The target is a stress-response A/B barrel domain-containing protein from Coprobacillaceae, possibly a single domain of it.

Target sequence: MKHIIMVKFKDDIDNIDEIIDEIEVLFNKSVSIQGVSKVEIHQNIIHLPKRYDLMIVINMEKNSLLYFDNSDIHHIWKEKYGKYLSSKVIFDY

Starting antibody Fv, numbered sequentially along each chain: VH: QVQLQESGPGLVKPSETLSLTCSVSGASIKIDGWIWIRQPAGKGLEWIGRFLYLQNSYYNPSLRSRVTMSVDTSKNQFSLKLTSVTAADTAVYYCARGLMSPSHRSYIDYWGQGTLVTVSS VL: DIQMTQSPATLSASVGDRVSITCRASQSIKNYLAWYQQKPGKAPKLLIYKASKLQSGVPSRFSGSGSGSEFTLTISSLQPDDFAIYYCQQSDSYPLTFGQGTKVEIK

Structure prediction before any mutation:
């Protein structure tokens, strides 16, 4: 399955490029989680109000979603980076 | 309330390894940036490095070949090792937390009390 | 490495005086500058971050200004408690670097 996270950042973040780099490093560690095979991270090249800024794609076995949800990676994502987000949507296929 | 406390030997022999541990309370070691800074007697402050759990760590290039930082998440502690010490490594060592920065742009909002490490025969 | 140069090295002033300390960076650091106060035998204490933002619990007589490569810490009315060494620190790039310090002595 592909677990897709799309986010939009708040408007007034001073160091957004460094924050994006840190998010990429963090999510790339997800391959250490059992059943996670690949991580892709894509920045949107068009910045308009109805467009998201960043898309994170995690390729995993369906049963590994629980392992990801309980991981330190997911906890750090929510606790550290959640404050920078104005919007987040999830899509699984 | 965030509190940091350094611990370790106050005396280290030349050519040996300096080892310090920082115990953190009131915050998770997994979340913020964790920093070591030192200050020789009567001198200025020198940044040693910054650790981010499950992310990149950065070291002062002048010390990089001798410095290792590590974490014990079960004890909420992070540690410094500095190898091949000389008298020039005698200083007060501080552990610290970076203010509002998941990035390399750290403002240091919480400091430990500092611990003197003397390098002497 | 970005070199941070403070002036003056020592500053003597009377209680109630307005005093200023200058910090100059060897290249632009935008607004990524912090100011710290250190009293004898104590850890440094954060006063100002992002060049001009006052840290919580710091008296309003402290203020910071500047951008690019030149920055100023100002104490609007010097108090006896302000006897200390003051350091600037850039956080624009690694390694993070500090100024050499300015000792403020009260006459």
């Amino acid at each position: 399955m592909k677990h897709i996270i799309m986010v939009k950042f708040k408007d007034d973040i001073d160091n957004i490029d460094e924050i994006i780099d840190e998010i990429e490093v963090l999510f790339n560690k997800s391959v250490s989680i059992q059943g996670v095979s690949k991580v892709e991270i894509h920045q949107n090249i068009i910045h308009l109000p109805k467009r998201y800024d960043l898309m994170i794609v995690i390729n995993m076995e369906k049963n590994s979603l629980l392992y990801f949800d309980n991981s330190d990676i997911h906890h750090i994502w929510k606790e550290k980076y959640g404050k920078y987000l104005s919007s987040k949507v999830i899509f699984d296929y | 309330q965030v509190q940091l406390q350094e611990s370790g030997p106050g005396l280290v022999k030349p050519s040996e390894t300096l080892s310090l541990t920082c115990s953190v309370s009131g915050a998770s070691i997994k979340i913020d940036g964790w920093i070591w800074i030192r200050q020789p007697a009567g001198k200025g402050l020198e940044w040693i490095g910054r650790f981010l759990y499950l992310q990149n760590s950065y070291y002062n290039p002048s010390l990089r070949s001798r410095v290792t930082m590590s974490v014990d998440t079960s004890k909420n502690q992070f540690s410094l090792k500095l190898t091949s010490v000389t008298a020039a490594d005698t200083a007060v060592y501080y552990c610290a937390r970076g203010l509002m920065s998941p990035s390399h742009r750290s403002y240091i909002d919480y400091w430990g009390q500092g611990t003197l490490v003397t390098v002497s025969s | 490495d970005i070199q941070m140069t403070q002036s003056p090295a020592t500053l003597s002033a009377s209680v109630g005086d307005r005093v200023s300390i200058t910090c100059r960076a060897s290249q632009s650091i935008k607004n990524y500058l912090a100011w710290y106060q250190q009293k004898p035998g104590k850890a440094p204490k954060l006063l100002i971050y992002k060049a001009s933002k006052l840290q919580s619990g710091v008296p309003s007589r402290f203020s910071g200004s500047g951008s690019g490569s030149e920055f100023t810490l100002t104490i609007s009315s010097l108090q006896p408690d302000d006897f200390a060494i003051y350091y600037c620190q850039q956080s624009d790039s690694y390694p993070l670097t500090f100024g050499q310090g300015t000792k403020v002595e009260i006459k």

All structures and binding effects described here come from computation, and none is an experimental result.

## Variant 1

Leucine goes in place of heavy Tyr53, tyrosine in place of heavy Pro102, and glutamine in place of light Tyr32. In the starting design, our first reference, Tyr53 hydrogen-bonds to target Asp72 and rests against it and Ile76. Pro102 lies against target Ile19 and Tyr84, while Tyr32 grazes target Asp14 and Asn15.

The combination is predicted to be very damaging, and no reliable binding mode emerges. Leucine cannot supply the tyrosine's hydrogen bond, though any of the mutations could be responsible.

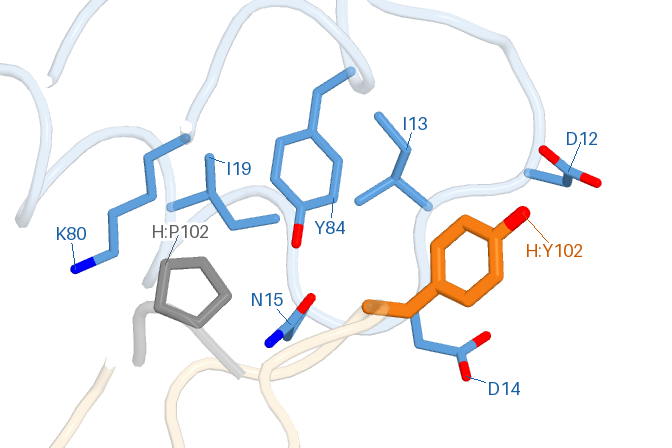
Tyrosine (new, orange) in place of heavy Pro102 (old, gray), overlaid on the reference pose near target Ile19 and Tyr84 (blue). These views use one predicted model apiece and draw its polar contacts as dashes; a bond that most other predictions lack is treated as absent in the text.

## Variant 2

This variant has proline in place of heavy Leu52, phenylalanine in place of heavy His104, and threonine in place of light Tyr32. Leu52 skims target Lys80, His104 leans on target Glu18, and Tyr32 is at the edge of the interface.

It underperforms in silico. Phe104 only brushes target Glu22, Thr32 has no lasting contact, and heavy Gln55 loses its hydrogen bond to the Glu22 backbone. Heavy Arg50 also ends up near target Lys80, so repulsion may contribute.

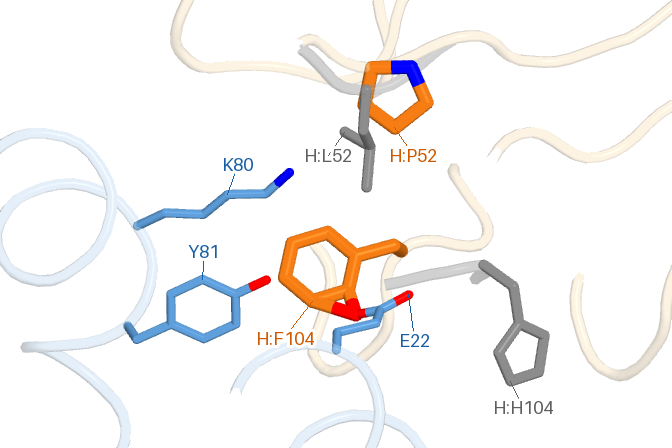
Phenylalanine in place of heavy His104 and proline in place of heavy Leu52, with the old binder overlaid on the new pose, near target Glu22 and Lys80.

## Variant 3

The heavy chain takes leucine in place of Ile31, phenylalanine in place of Leu54, and tryptophan in place of Arg105. Ile31 sits against target Ile76 and Glu79, its backbone hydrogen-bonded to Lys80. Leu54 covers target Asp72 and Ile76, and Arg105 forms a salt bridge with target Glu18.

A much weaker binder is expected, with no dependable placement. The lost charge pair and the extra bulk are both plausible causes.

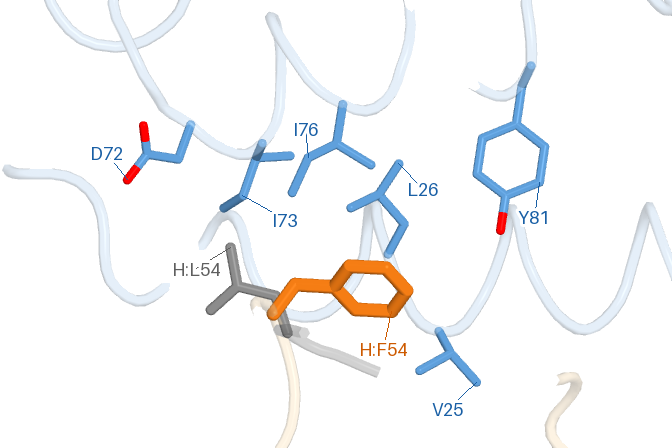
Phenylalanine in place of heavy Leu54, near target Leu26, Asp72 and Ile76.

## Variant 4

The heavy-chain mutations are histidine in place of Leu52, aspartate in place of Gly98, and arginine in place of Ser103. Leu52 is marginal and Gly98 makes no regular target contact. Ser103 touches target Glu18 and hydrogen-bonds through its backbone to Glu22.

These are predicted to destabilize the complex severely, leaving its geometry uncertain. Larger side chains might distort CDR-H3, but the contacts do not identify a cause.

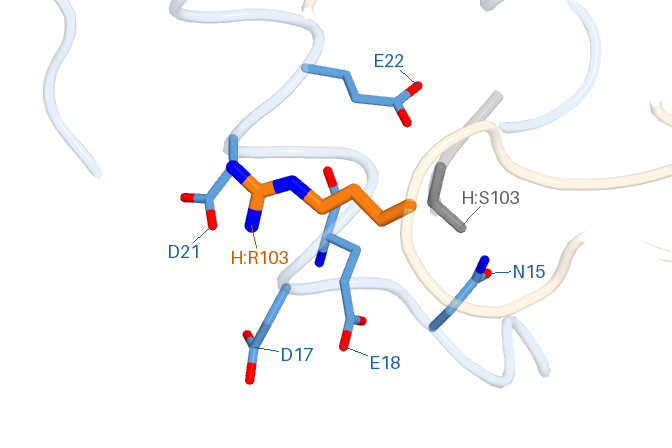
Arginine in place of heavy Ser103, overlaid on the reference pose near target Glu18 and Glu22.

## Variant 5

The only mutation is arginine in place of heavy Gln55, in CDR-H2. The glutamine lies against target Val25 and Leu26 and hydrogen-bonds to Lys80, Tyr81 and the backbone of Glu22.

Arginine is predicted to improve binding, and this variant becomes the reference. It lies along target Leu26 and Tyr81, keeping the hydrogen bond to Tyr81 and giving up the others. Its long aliphatic stem probably suits these hydrophobic side chains, while its charge may complement the acidic surface nearby.

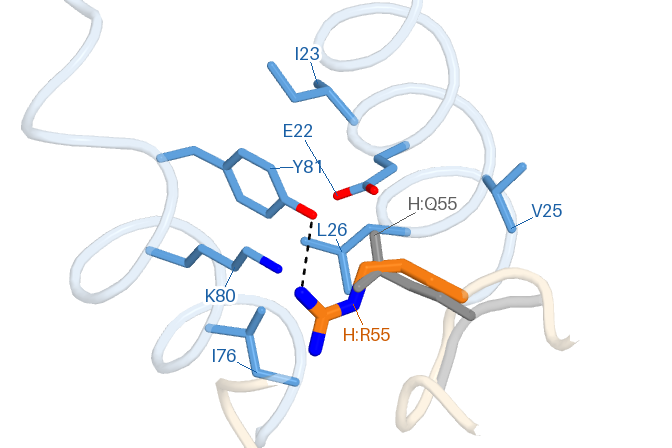
Arginine in place of heavy Gln55, among target Glu22, Leu26 and Tyr81.

## Variant 6

Proline in place of heavy Leu52 is now tested alone. In the current reference, the leucine rests against target Glu22.

The mutation is predicted to impair binding. Pro52 does not stay in touch with the target, heavy Arg55 loses its hydrogen bond to target Tyr81, and heavy Ile31 no longer lies against Lys80. A new hydrogen bond from heavy Ser103 to target Glu18 does not compensate. Proline's constrained backbone may shift CDR-H2.

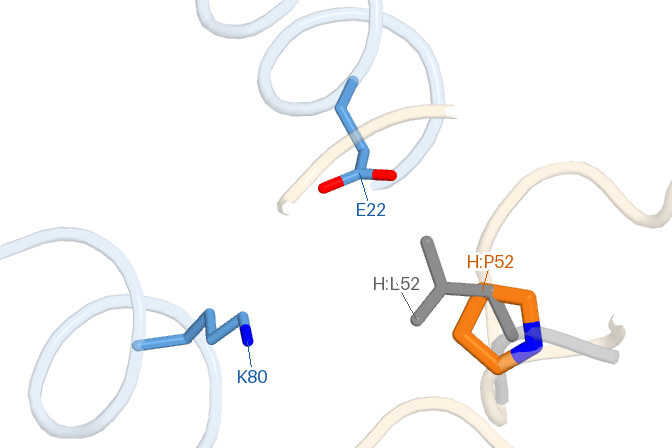
Proline in place of heavy Leu52, near target Glu22 and Lys80.

## Variant 7

Here arginine stands in place of heavy Ile31, a CDR-H1 residue nestled against target Ile76, Glu79 and Lys80.

This single mutation is predicted to be highly damaging, and no credible complex results. Although Glu79 offers a possible charge partner, arginine probably fits poorly where a compact hydrophobic side chain sat, and Lys80 may repel it.

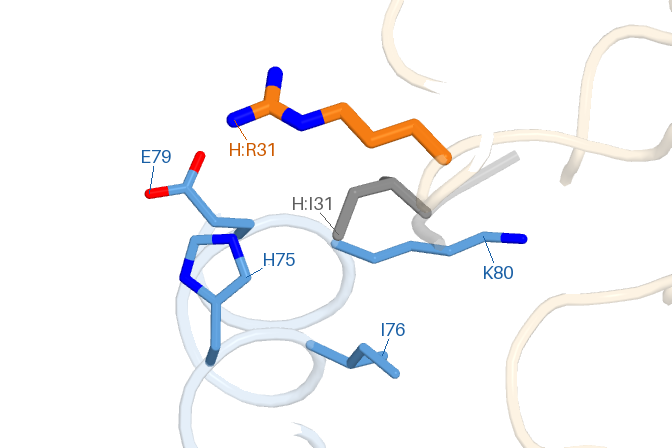
Arginine in place of heavy Ile31, overlaid on the reference pose near target Ile76, Glu79 and Lys80.

## Variant 8

This variant carries arginine in place of heavy Leu54, isoleucine in place of heavy His104, and leucine in place of light Tyr32. Leu54 contacts target Asp72 and Ile76, His104 contacts target Glu18 and Glu22, and Tyr32 now hydrogen-bonds to target Asn15.

It underperforms badly in silico and has no well-defined pose. Putting a charge against Ile76 may be costly, as may removing polar groups from the other positions.

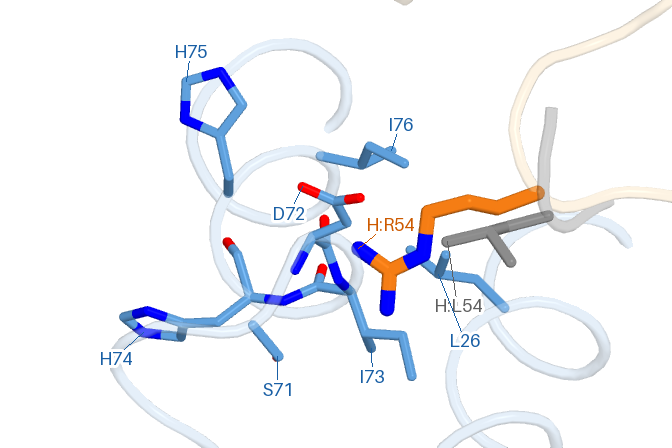
Arginine in place of heavy Leu54, overlaid on the reference pose near target Asp72 and Ile76.

## Variant 9

The heavy chain receives asparagine in place of Leu52, tyrosine in place of Leu54, and lysine in place of Arg105. The leucines meet target Glu22 and the Asp72/Ile76 patch, respectively, while Arg105 only skirts target Asn15 and Glu18.

Binding is predicted to be greatly impaired, and the binder cannot be placed with confidence. As in variant 3, an aromatic ring at 54 may fit poorly, but both variants also alter Arg105.

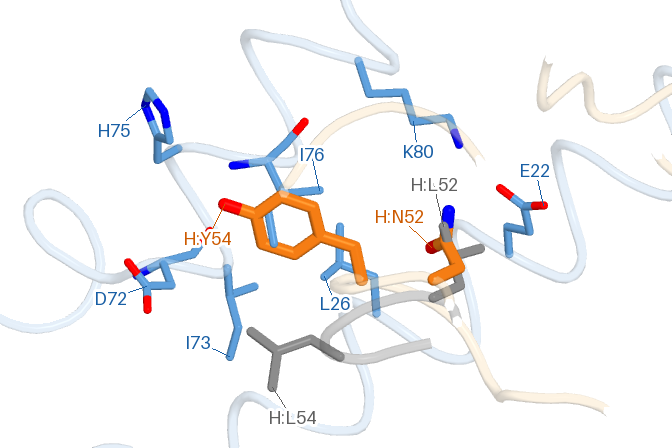
Tyrosine in place of heavy Leu54 and asparagine in place of heavy Leu52, overlaid on the reference pose near target Glu22, Asp72 and Ile76.

## Variant 10

Heavy CDR-H2 gets glycine in place of Arg50, histidine in place of Tyr53, and aspartate in place of Leu54. Arg50 just reaches target Glu22. Tyr53 and Leu54 share the surface of target Asp72 and Ile76, with Tyr53 hydrogen-bonded to Asp72.

The result is expected to be a far weaker binder, without a trustworthy pose. Aspartate would replace hydrophobic contact with a negative charge beside Asp72, one possible explanation among several.

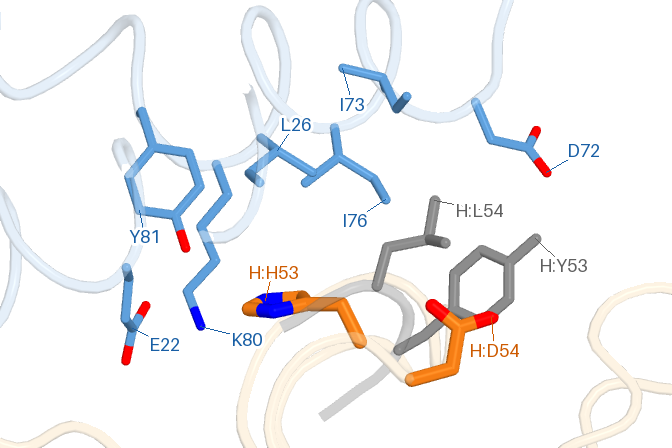
Aspartate in place of heavy Leu54 and histidine in place of heavy Tyr53, overlaid on the reference pose near target Asp72 and Ile76.

## Variant 11

The mutations are isoleucine in place of heavy Tyr53, alanine in place of heavy Ser101, and glutamine in place of light Tyr32. The original residues hydrogen-bond to target Asp72, Tyr84 and Asn15, respectively.

Together they are predicted to destabilize the complex strongly, and no clear binding mode remains. Each removes a hydroxyl, so lost hydrogen bonding is a reasonable guess.

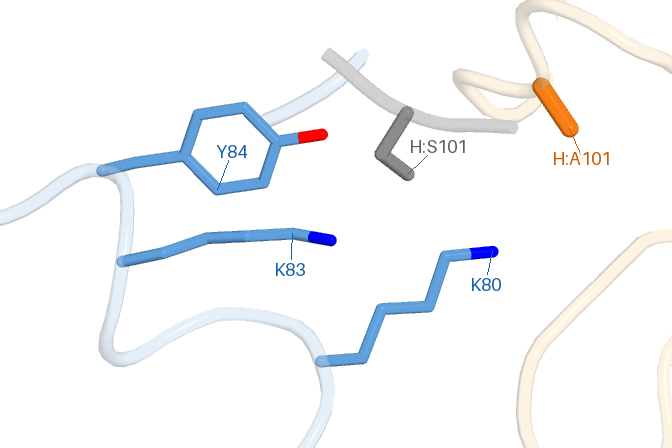
Alanine in place of heavy Ser101, overlaid on the reference pose near target Lys83 and Tyr84.

## Variant 12

Threonine is put in place of heavy Lys30, valine in place of heavy Pro102, and phenylalanine in place of light Tyr32. Lys30 forms a salt bridge with target Asp72, Pro102 rests on target Tyr84, and Tyr32 hydrogen-bonds to target Asn15.

The set is predicted to be severely damaging, with the pose unresolved. Losing the charge pair, proline's rigidity or the tyrosine hydroxyl could each matter.

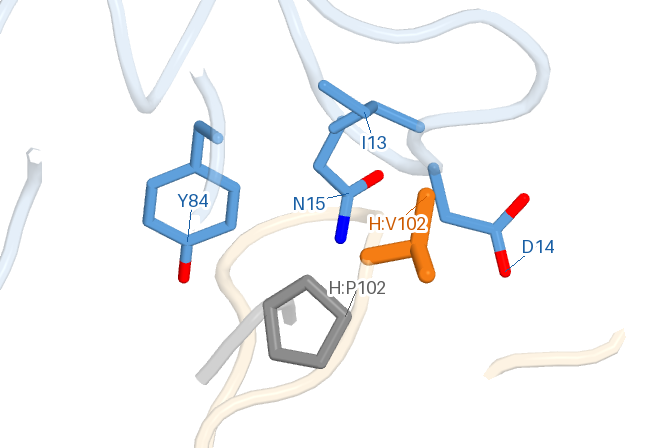
Valine in place of heavy Pro102, overlaid on the reference pose near target Asp14 and Tyr84.

## Variant 13

This heavy chain has glutamine in place of Leu52, arginine in place of Asn56, and serine in place of Met100. Leu52 touches target Glu22, Asn56 touches target Val25, and Met100 has no persistent partner on the target.

The variant outperforms the reference in silico and replaces it. Arg56 keeps the Val25 contact and adds a salt bridge to target Asp21. Gln52 and Ser100 touch the target only lightly, heavy Ser101 gains a backbone hydrogen bond to target Tyr84, and heavy Arg55 leaves Leu26. The salt bridge is an appealing explanation, though it is not tested separately.

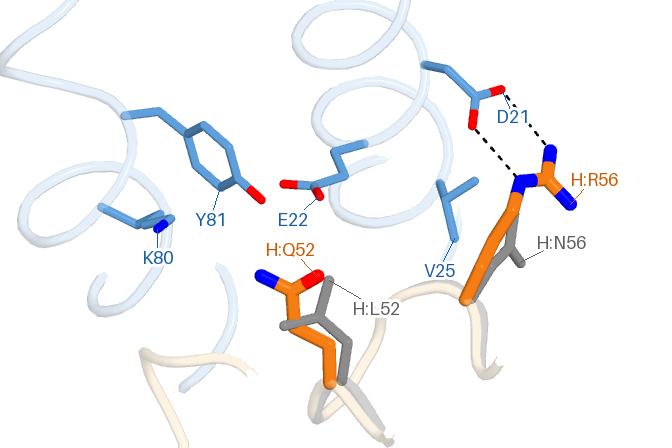
Arginine in place of heavy Asn56 and glutamine in place of heavy Leu52, near target Asp21, Glu22 and Val25.

## Variant 14

Next come lysine in place of heavy Arg56, arginine in place of heavy Ser101, and aspartate in place of heavy Ser103. Arg56 engages target Asp21 and Val25, the Ser101 backbone bonds to target Tyr84, and Ser103 grazes target Asn15.

A much weaker binder is expected. Lys56 retains the salt bridge but loses Val25, Arg101 only brushes Tyr84, and Asp103 sits against target Asp14. The lost contacts and the adjacent negative charges may all contribute.

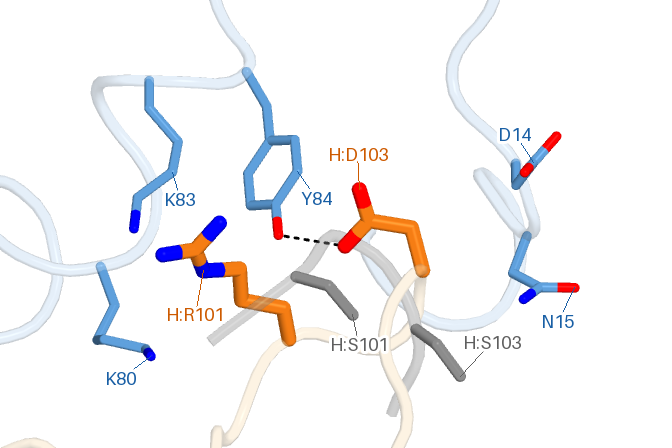
Arginine in place of heavy Ser101 and aspartate in place of heavy Ser103, near target Asp14 and Tyr84.

## Variant 15

The heavy chain carries lysine in place of Arg50, aspartate in place of Leu54, and tyrosine in place of Ser101. Arg50 is at the fringe of target Glu22, Leu54 lies on target Ile76, and Ser101 has its backbone bond to target Tyr84.

These mutations are predicted to impair binding heavily, and no convincing pose is found. Aspartate is likely a poor partner for Ile76, and tyrosine may crowd position 101.

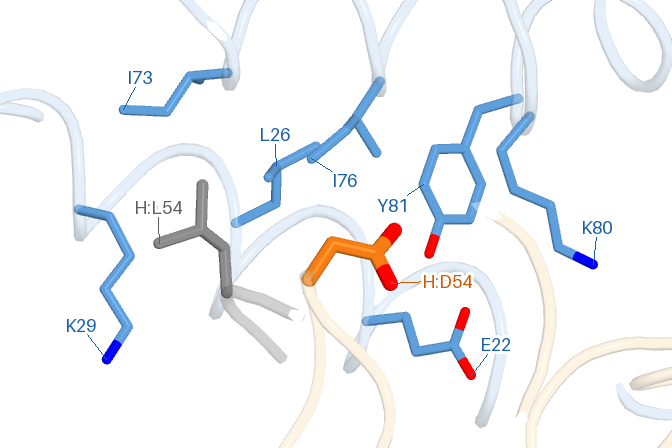
Aspartate in place of heavy Leu54, overlaid on the reference pose near target Leu26 and Ile76.

## Variant 16

This variant has aspartate in place of heavy Gly33, threonine in place of heavy Ser101, and threonine in place of heavy His104. Gly33 makes no consistent target contact, Ser101 bonds to target Tyr84, and His104 touches target Ile19 and hydrogen-bonds to Glu22.

The combination is predicted to be advantageous and becomes the reference. Asp33 forms a salt bridge with target Lys80, while both threonines make only glancing contacts. Heavy Gln52 settles against target Glu22, and heavy Arg55 against Leu26 and Ile76. The gain may come from the new charge pair, the closer fit of CDR-H2, or both.

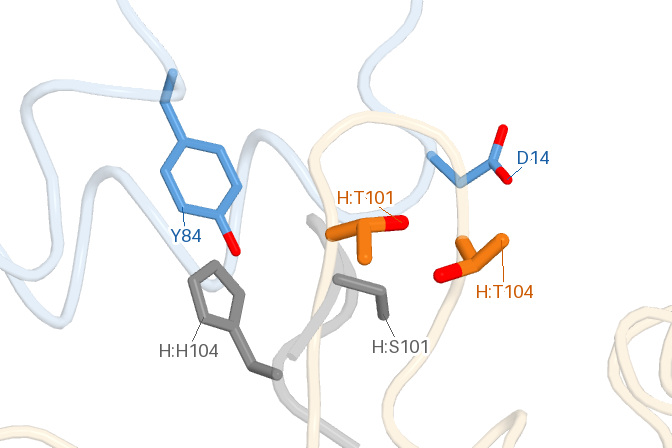
Threonines in place of heavy His104 and Ser101, with the old binder overlaid on the new pose, near target Asp14 and Tyr84.

## Variant 17

The sole mutation is lysine in place of heavy Thr104, which lightly touches target Asp14 and Asn15.

It is predicted to be tolerated, with no clear gain, so the reference stays. Lys104 only grazes Asp14 and forms no salt bridge. Elsewhere, heavy Arg105 gains a hydrogen bond to the Asp14 backbone, while heavy Arg55 loses target Ile76. Position 104 seems too peripheral in this pose for the charge to help.

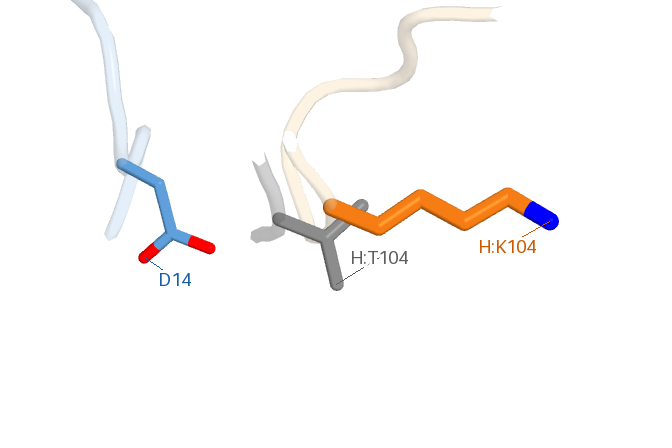
Lysine in place of heavy Thr104, near target Asp14.

## Variant 18

The heavy chain takes leucine in place of Ile31, threonine in place of Asp33, and isoleucine in place of Arg50. Ile31 contacts target Ile76, Glu79 and Lys80, and Asp33 pairs with Lys80. In this reference, Arg50 forms salt bridges with target Glu18 and Glu22.

The variant is predicted to destabilize the complex. Leu31 preserves the isoleucine's contacts, but Thr33 and Ile50 disengage, and heavy Gln52 loses Glu22. Heavy Asp32 takes over the pairing with Lys80, which suggests that the lost interactions with the glutamates matter more.

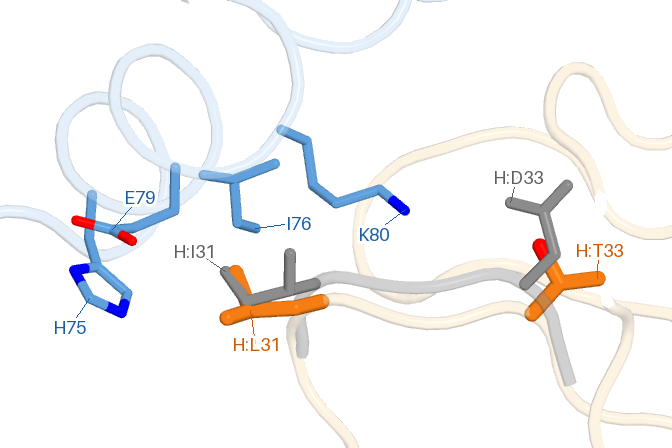
Leucine in place of heavy Ile31 and threonine in place of heavy Asp33, near target Ile76, Glu79 and Lys80.

## The final design

Variant 16 is the best overall and is expected to be a much stronger binder than the start, with a confidently modelled interface. Its mutations are all in the heavy chain: Asp33, Gln52, Arg55, Arg56, Ser100, Thr101 and Thr104.

Final sequence: VH: QVQLQESGPGLVKPSETLSLTCSVSGASIKIDDWIWIRQPAGKGLEWIGRFQYLRRSYYNPSLRSRVTMSVDTSKNQFSLKLTSVTAADTAVYYCARGLSTPSTRSYIDYWGQGTLVTVSS VL: DIQMTQSPATLSASVGDRVSITCRASQSIKNYLAWYQQKPGKAPKLLIYKASKLQSGVPSRFSGSGSGSEFTLTISSLQPDDFAIYYCQQSDSYPLTFGQGTKVEIK

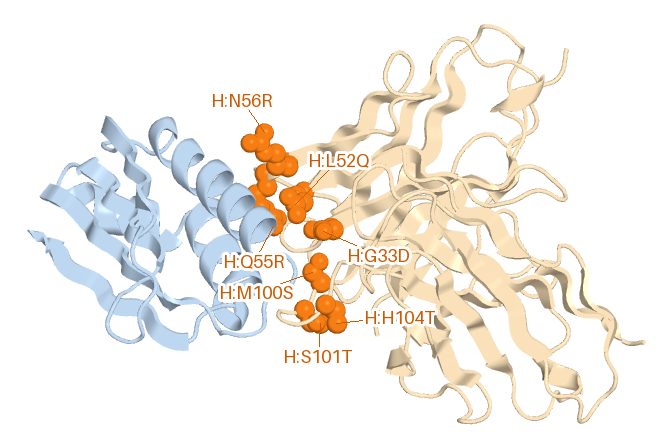
The whole final complex, with the target in pale blue, the binder in pale orange, and side chains that differ from the start as orange spheres.

## What the target wants

The predictions favor hydrophobic contact on the target's helices, surrounded by complementary charges. Heavy Ile31, Tyr53, Leu54 and Arg55 converge on target Ile76, with Tyr53 also hydrogen-bonding to Asp72 and Arg55 reaching Leu26 and Tyr81. Single mutations support arginine over glutamine at 55 and isoleucine over arginine at 31.

Around this core, the favored design meets acidic target residues with basic side chains. Heavy Lys30 pairs with Asp72, Arg50 with Glu18 and Glu22, Arg56 with Asp21, and Arg105 with Glu18, while light Lys50 pairs with Asp14. Target Lys80 takes an acidic partner, heavy Asp33. Heavy Gln52 and light Tyr94 hydrogen-bond to target Glu22 and Glu18, respectively. Heavy Pro102 lies against target Lys83 and Tyr84 and makes backbone hydrogen bonds to Ile13 and Asp14. Heavy position 104 accepts threonine or lysine.

The predictions most directly disfavor arginine at heavy 31 and proline at heavy 52. They also argue against charged or aromatic residues at heavy 54, bulky ones at heavy 101, and replacing heavy Arg50, Tyr53, Pro102, Arg105 or light Tyr32. These latter cautions are less certain, because those mutations only appear in combination with others.